The target was the polymerase nucleotidyl transferase domain-containing protein from Cytobacillus.

Target sequence: MLLERAGKRKERAKQILKELSLLERWSRIGEVYVVGAYAYDLMVDCDIDIEVFCDEPNANQVFSMLAEIVDHPQVVDIKYHNYLNESFNGLYFKILYKYDNLEVWKIDMWLFPKSHKGPLSRDLVKEMQYSLTHESRTHILSIKEELSKRELTYPSIFVYRAVLEDGIINSEQFYDWLADQDITRWTHWKPARKGEKYSGDQKAN

Starting binder sequence: NEWLIRLFRFMDREYPEELAAPPKTPAQREALAKVRAALASGDYSGLTDDVMRQFHKVVLAVIRKRRKEESQ

Modelled complex:
């Protein structure tokens, strides 16, 4: 049931991307990666995350591409923010896609220079795909669904860390686990390879 | 810590009476006051890591209270 719902969520995400031809459109601009829960089959929310890499990000080029889809009746909002002069160094775009009267999808898209120092979400994708098991997927999805139901906006990486490193299996344990964590510290966390220990210490975003 | 501030805005909107009750410790009361002041002013420079840790304890206490009420 949990895994079936996640699979159906991903199939709907694929349908939306195809309806807009969004990956093909972005491929004219740069190298395209779909990242986040979509990439490692842990979808609960109606979110699609895309990272695109090019030599020199150009906002006019992206707006020209978006103009091809802005009249689509289900594209109801587009946001833009230029972070090139900021520490995260990229161009941010968001599409709100109204699937039906009950369900709105958020498509978060970043355009980065190829020289971007990271963190690189595409590297996390591979490590998550390697580390996830049927059991850990079930625990992660159970926790993510409870957080979504309650509209609690904890970053999903906390759930992944709790399950994959500390063996947390449900939302009650997750809340207790959170109480013991320094939630202001963010790490360049990724799941440990077999025989390795987690390390790193960075501010939470 | 934008995700935590966003979570607070949601909880303040949906659970205003639970957040109106003073937190148990002076540090938690101070942290909640600082977060509220920052939201009102738009100036977030005073929200140190220690303030945000104490504030998260307030958030968790509200979550626990709501869970207990839902299970009854």
């Amino acid at each position: 049931m949990l895994l079936e719902r996640a699979g159906k969520r991903k199939e709907r995400a694929k349908q939306i991307l195809k309806e807009l031809s969004l990956l093909e459109r972005w491929s004219r601009i740069g190298e395209v990666y779909v990242v986040g829960a979509y990439a490692y089959d842990l979808m609960v929310d109606c979110d699609i995350d895309i990272e695109v890499f090019c030599d020199e990000p150009n906002a006019n080029q992206v707006f020209s591409m978006l103009a091809e889809i802005v009249d689509h009746p289900q594209v109801v909002d587009i946001k833009y923010h230029n972070y090139l002069n900021e520490s995260f160094n990229g161009l941010y775009f968001k599409i709100l896609y109204k699937y039906d009267n009950l369900e709105v999808w958020k498509i978060d898209m970043w355009l980065f220079p190829k020289s971007h120092k990271g963190p690189l979400s595409r590297d996390l994708v591979k490590e998550m795909q390697y580390s996830l098991t049927h059991e850990s997927r079930t625990h992660i999805l159970s926790i993510k669904e409870e957080l979504s139901k309650r509209e609690l906006t904890y970053p999903s990486i906390f759930v992944y860390r709790a399950v994959l490193e500390d063996g947390i299996i449900n939302s009650e344990q997750f809340y207790d686990w959170l109480a013991d964590q320094d939630i202001t510290r963010w790490t360049h966390w990724k799941p440990a390879r077999k025989g390795e220990k987690y390390s790193g210490d960075q501010k939470a975003n | 810590n934008e995700w935590l501030i966003r979570l607070f805005r949601f909880m303040d909107r949906e659970y205003p009476e639970e957040l109106a009750a003073p937190p148990k410790t002076p540090a938690q009361r101070e942290a909640l006051a600082k977060v509220r002041a920052a939201l009102a002013s738009g100036d977030y420079s005073g929200l140190t890591d220690d303030v945000m840790r104490q504030f998260h304890k307030v958030v968790l206490a509200v979550i626990r209270k709501r869970r207990k009420e839902e299970s009854q």

All structures and effects on binding were computed, and none was tested experimentally.

## Mutant 1

Predicted affinity for Phe10Leu+Arg67Val was greatly improved over the starting binder, and this mutant became the current lead. Leu10 lay against target Glu151, as phenylalanine had. Val67 gave up a salt bridge to target Glu172 but stayed against target Arg150 and Tyr175. Binder Leu7 gained a backbone hydrogen bond to target Thr153, and binder Leu60 and Arg64 reached target Tyr175. The smaller side chains may together have let the helices seat more closely.

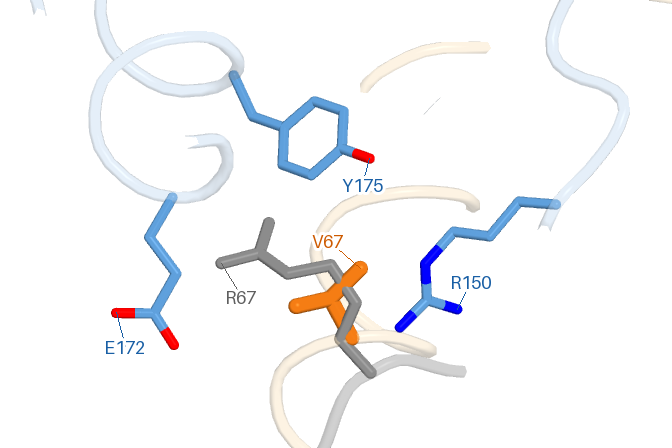
Arg67Val with target Arg150, Glu172 and Tyr175, showing the old side chain in gray, the new one in orange and target residues in blue. The close-ups each come from a single predicted structure, whose polar contacts are dashed; the description keeps to bonds found in a majority of the models.

## Mutant 2

Swapped into the current lead, Trp3Phe+Leu60Phe severely impaired predicted binding. Trp3 had rested on target Tyr154, Pro155, Phe158 and Ile183, and Leu60 on target Tyr175, Leu178 and Ala179. The mutant could not be placed reliably, perhaps because shrinking one hydrophobic anchor while enlarging another spoiled the fit.

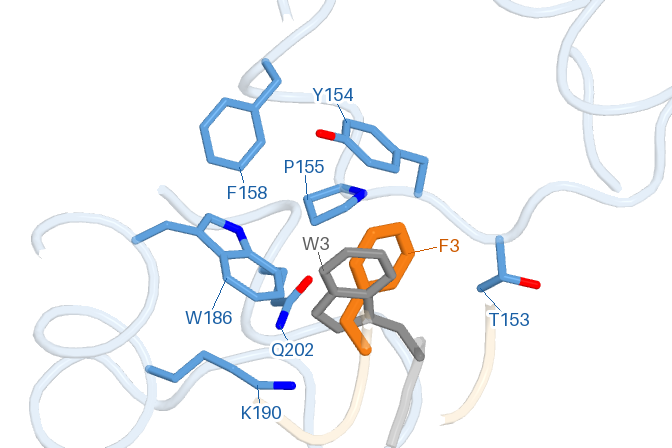
Trp3Phe with target residues including Thr153, Tyr154, Pro155 and Phe158.

## Mutant 3

By the model's reckoning, Leu10Phe+Glu70His was a weaker binder than the current lead. Phe10 still met target Glu151, but His70 replaced the salt bridge to target Arg150 with a backbone hydrogen bond, and binder Leu7 lost its bond to target Thr153. Either the returning aromatic bulk or the missing negative charge could have been responsible.

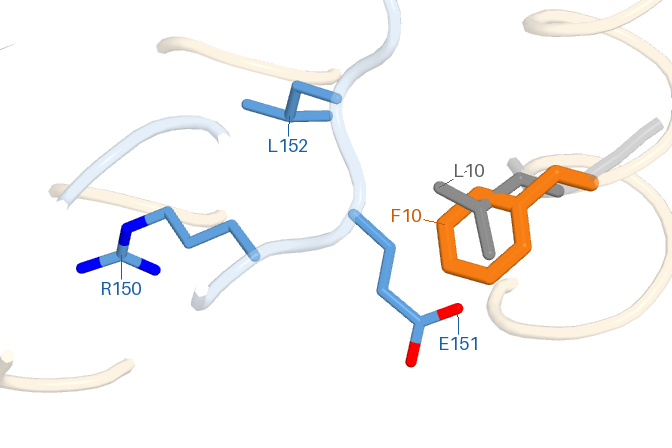
Leu10Phe with target Arg150, Glu151 and Leu152.

## Mutant 4

When Arg6Trp+Arg64Trp was introduced, the modeled complex was much weaker, with no dependable binding geometry. Arg6 had only grazed target Thr153, whereas Arg64 had lain along target Tyr175 and paired with target Asp176. Tryptophan cannot supply that salt bridge, and two rigid indoles may have been hard to accommodate.

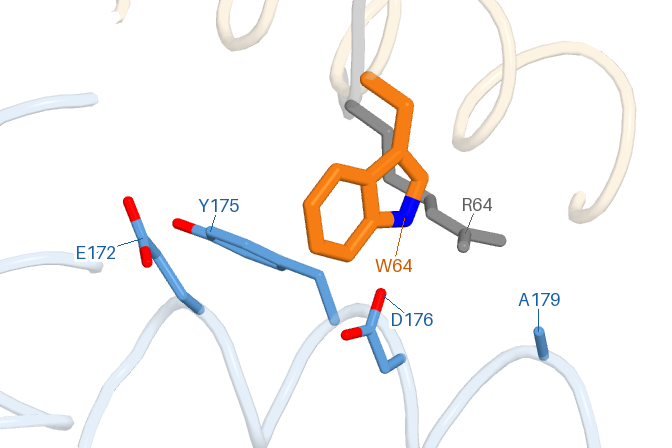
Arg64Trp, overlaid on the earlier design's pose, with target Glu172, Tyr175, Asp176 and Ala179.

## Mutant 5

Predicted affinity for Leu10Tyr+Arg66Gln was compromised. Tyr10 kept the contact with target Glu151, met target Arg150 and hydrogen-bonded to its backbone, while Gln66 lost a marginal contact with that same arginine. These contacts did not explain the decline, although it agreed with mutants 1 and 3 in suggesting that leucine suited position 10 better than an aromatic ring.

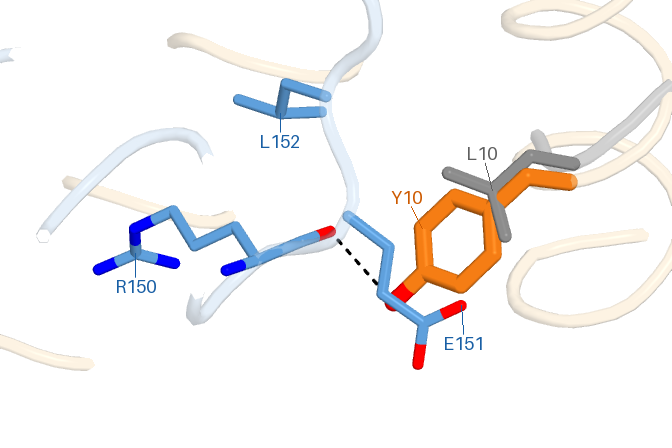
Leu10Tyr with target Arg150, Glu151 and Leu152.

## Mutant 6

In the current lead, Asp49Glu+Leu60Ala sharply reduced computed binding. Glu49 preserved the contact with target Thr184. Ala60, however, reached only target Ala179, leaving target Tyr175 and Leu178, and the bond from binder Leu7 to target Thr153 disappeared. A methyl group was probably too small to fill this hydrophobic patch.

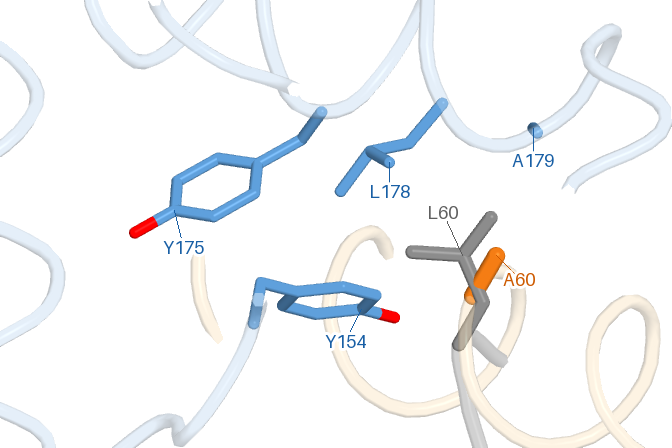
Leu60Ala with target Tyr154, Tyr175, Leu178 and Ala179.

## Mutant 7

The Arg6Asn+Arg13His mutant was predicted to bind less well than the current lead. Asn6 brushed target Thr153 much as arginine had, but His13 lost the salt bridge to target Glu151, and binder Leu7 lost its backbone hydrogen bond. Histidine, shorter and mostly uncharged, was plausibly a poor partner for the glutamate.

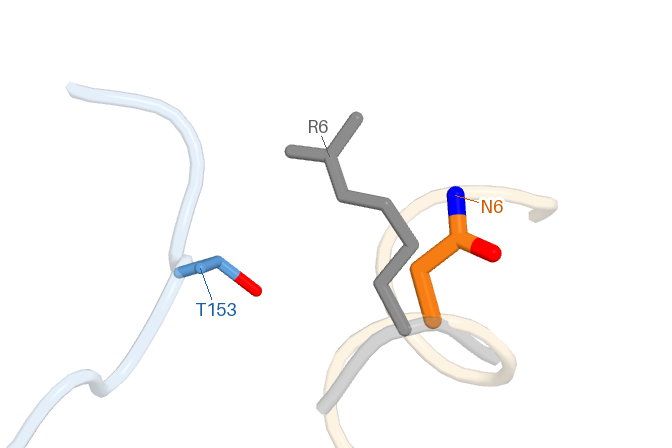
Arg6Asn with target Thr153.

## Mutant 8

With Arg53His+Arg66Tyr introduced, the modeled complex was about as tight as before, and the current lead was retained. His53 gave up arginine's salt bridge to target Asp182 and hydrogen bond to target Thr184, but also removed a positive charge near target Arg185. Tyr66, at a previously marginal position, met target Leu152 and hydrogen-bonded to the backbone of target Arg150. Gains and losses, here and elsewhere, may have canceled.

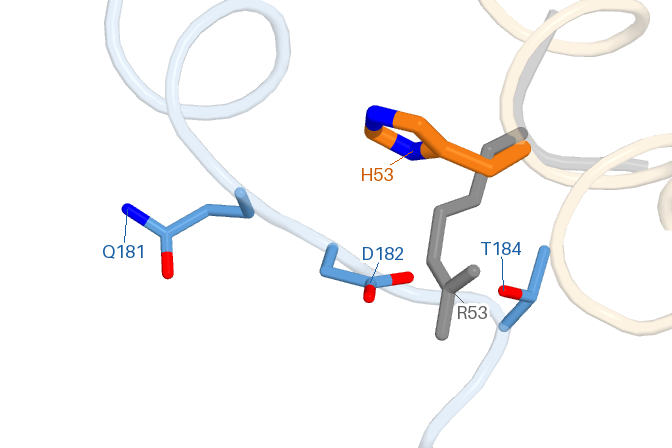
Arg53His with target Gln181, Asp182 and Thr184.

## Mutant 9

Computed affinity for Trp3Phe+Ala31Val was reduced. Phe3 kept the backbone hydrogen bond to target Thr153 and contacts with target Tyr154, Pro155 and Phe158, but no longer reached target Ile183, which binder Leu4 now touched. Position 31 made no stable target contact in either form, so the smaller ring was the likelier cause.

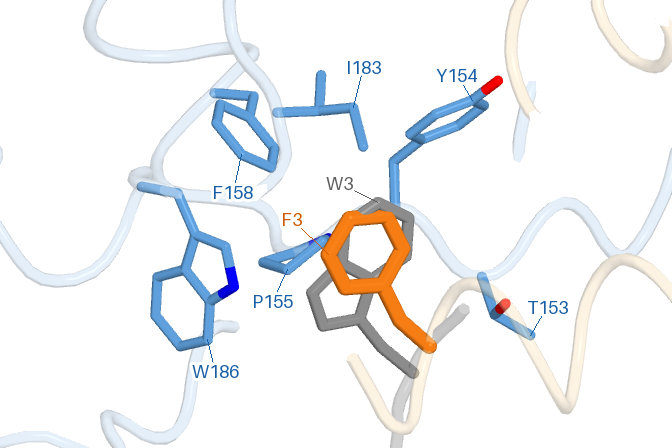
Trp3Phe with target residues including Tyr154, Pro155, Phe158 and Ile183.

## Mutant 10

Placed in the current lead, Lys34Arg+Leu60Ile impaired predicted binding. Neither residue at position 34 engaged the target steadily. Ile60 held on to target Leu178 but lost target Tyr175 and Ala179, and binder Arg64 also slipped off that tyrosine. Isoleucine branches closer to the backbone than leucine, suggesting that shape mattered here as well as hydrophobicity.

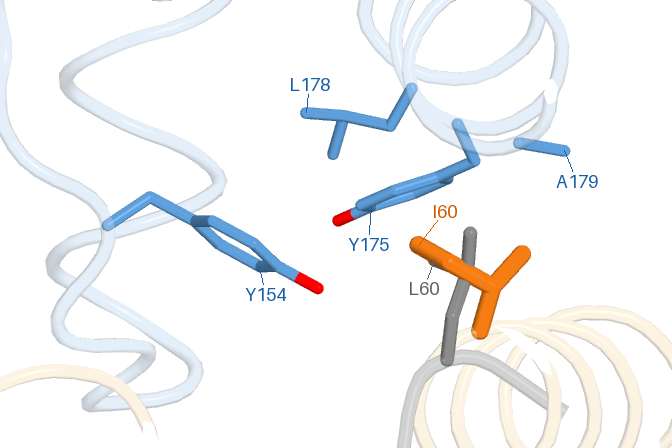
Leu60Ile with target Tyr154, Tyr175, Leu178 and Ala179.

## Mutant 11

By the model's estimate, Met11Arg+Arg53Lys was a far weaker binder than the current lead. Met11 had skimmed target Leu152, whereas Arg11 hydrogen-bonded to the backbone of target Arg150. Lys53 kept the salt bridge to target Asp182 but not the hydrogen bond to target Thr184. Binder Leu7 and Leu10 also lost contacts, so the cost may have come from a disturbed first helix, lysine's more limited hydrogen bonding, or both.

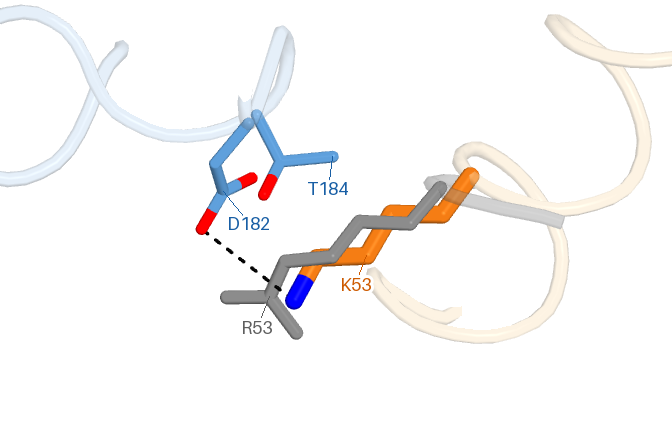
Arg53Lys with target Asp182 and Thr184.

## Mutant 12

When Pro22Leu+Ile63Met was introduced, the predicted complex was tighter, and this mutant became the current lead. Met63 retained target Leu152 and Tyr175 but lost target Tyr154, while position 22 had no lasting target contact before or after. Binder Leu4, Arg6 and Leu10 gained packing against target Ile183, Thr153 and Leu152, respectively. Removing a proline from the second helix may have helped the binder settle, although the two changes were not separated.

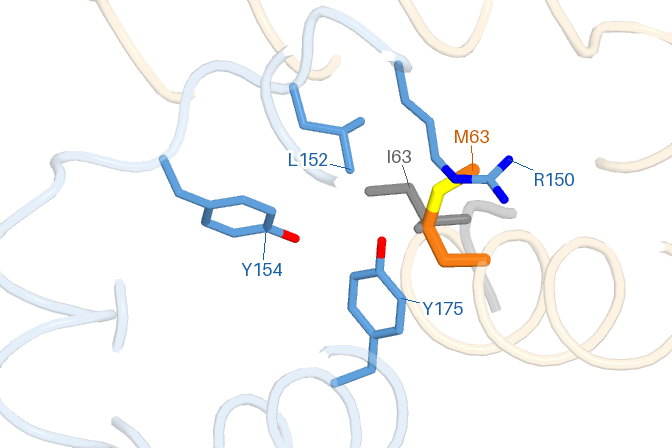
Ile63Met with target Arg150, Leu152, Tyr154 and Tyr175.

## Mutant 13

Predicted affinity for Met63Asn+Val67Glu was severely compromised, and the binder's placement became uncertain. Met63 had covered target Leu152 and Tyr175, and Val67 had shared that tyrosine. An amide and a carboxylate are costly to bury and probably matched this largely nonpolar surface poorly.

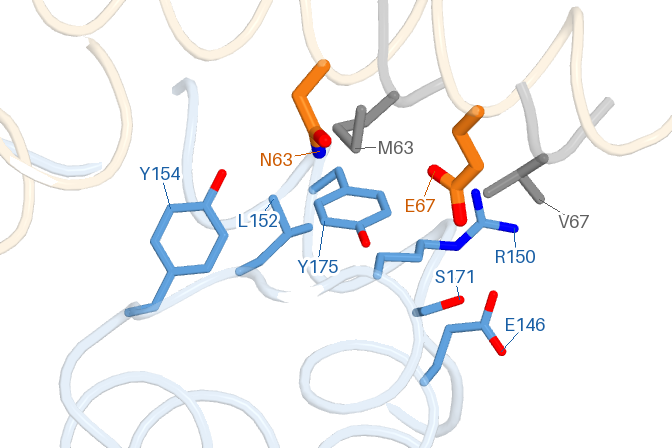
Met63Asn+Val67Glu with target residues including Arg150, Leu152, Tyr154 and Tyr175.

## Mutant 14

Swapped into the current lead, Pro23Ala+Met63Ile boosted predicted binding, and both changes were carried forward. Ile63 touched target Leu152 and Tyr175 as methionine had, and loop position 23 remained without a steady target contact. Binder Arg64 gained a hydrogen bond to the backbone of target Tyr175, while binder Val67 left that residue. The new lead differed from mutant 1 only at positions 22 and 23, implying that replacing the prolines helped indirectly, perhaps through the binder's own conformation.

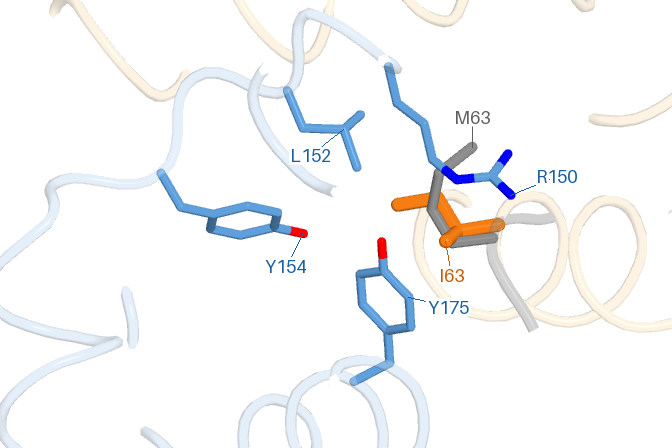
Met63Ile with target Arg150, Leu152, Tyr154 and Tyr175.

## Mutant 15

As modeled, Trp3Leu+Val59Tyr bound far more weakly than the current lead. The binder shifted, with Leu3 leaving tryptophan's site for target Trp186 and Thr187, and binder Leu7 losing target Leu152, Thr153 and Tyr154. Tyr59 pressed on target Tyr154, which valine had only grazed, and hydrogen-bonded to the backbone of target Thr153. Loss of the indole, crowding by the new tyrosine, or both may have displaced the first helix.

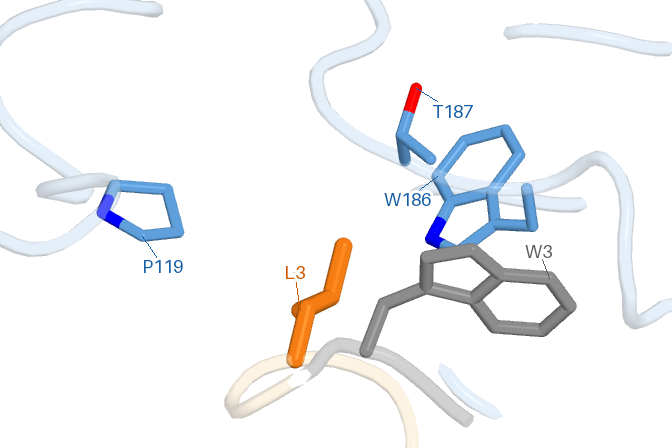
Trp3Leu, with the old binder overlaid on the new pose, beside target Pro119, Trp186 and Thr187.

## Mutant 16

On introduction of Arg13Thr+His56Phe, the computed complex was much weaker and had no well-defined arrangement. Arg13 had been only loosely in touch with target Glu151 in this lead, whereas His56 had sat against target Tyr154 and Ile183 and hydrogen-bonded to the tyrosine. Phenylalanine cannot form that bond, making it the more probable cause.

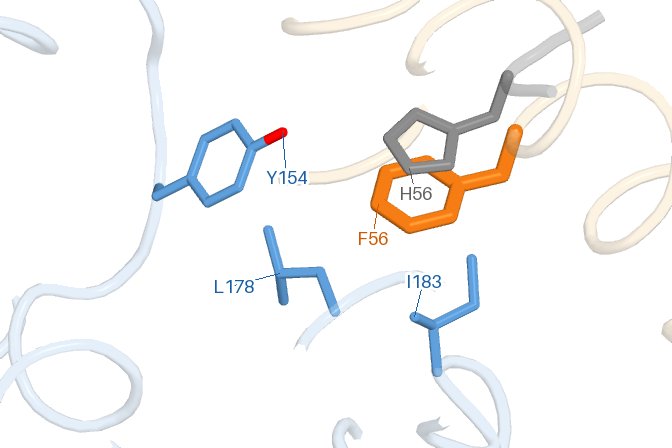
His56Phe with target Tyr154, Leu178 and Ile183.

## Mutant 17

Predicted affinity for Asp49Asn+Arg66Glu was essentially unaltered, and the changes were not kept. Asn49 stayed against target Thr184 without the salt bridge to target Lys203, and Glu66, like arginine, scarcely met target Arg150. Neither original charge appeared essential, although opposing effects could not be excluded.

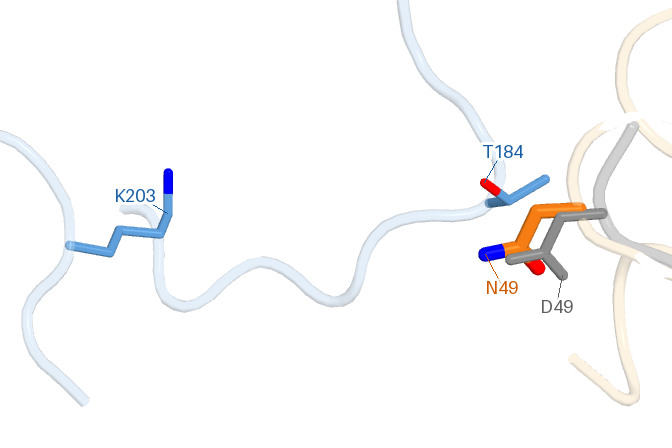
Asp49Asn with target Thr184 and Lys203.

## Final design and target preferences

Mutant 14 was the best design overall, with far stronger predicted binding than the start, from which it differed by Phe10Leu+Pro22Leu+Pro23Ala+Arg67Val.

Final binder sequence: NEWLIRLFRLMDREYPEELAALAKTPAQREALAKVRAALASGDYSGLTDDVMRQFHKVVLAVIRKRVKEESQ

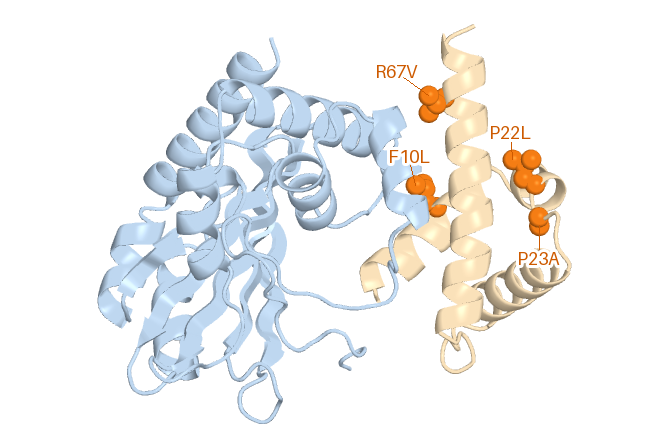
The whole final complex, with the target in pale blue, the binder in pale orange and side chains that differ from the start as orange spheres.

The predictions favored an interface carried by the binder's first and fourth helices. On the first, they favored the large indole of Trp3 across target Tyr154, Pro155, Phe158 and Ile183, with Leu7 and Leu10 along target Glu151 to Tyr154. Backbone hydrogen bonds tied binder Trp3 and Leu7 to target Thr153.

On the fourth helix, they favored a hydrogen-bonding His56 beside target Tyr154, Leu60 against target Tyr175, Leu178 and Ala179, a nonpolar isoleucine or methionine at position 63, and a compact Val67. Around this core, binder Arg53, Arg64 and Glu70 paired with target Asp182, Asp176 and Arg150, respectively. Binder positions 49 and 66 appeared more tolerant, and replacing the prolines at 22 and 23 was favored despite their lack of steady target contact.

The predictions disfavored designs with smaller residues at binder position 3, aromatics at 10, alanine, isoleucine or phenylalanine at 60, polar residues at both 63 and 67, or hydrophobic rings in place of His56 or Arg64. Because the changes were made in pairs, these preferences for individual positions remained inferences.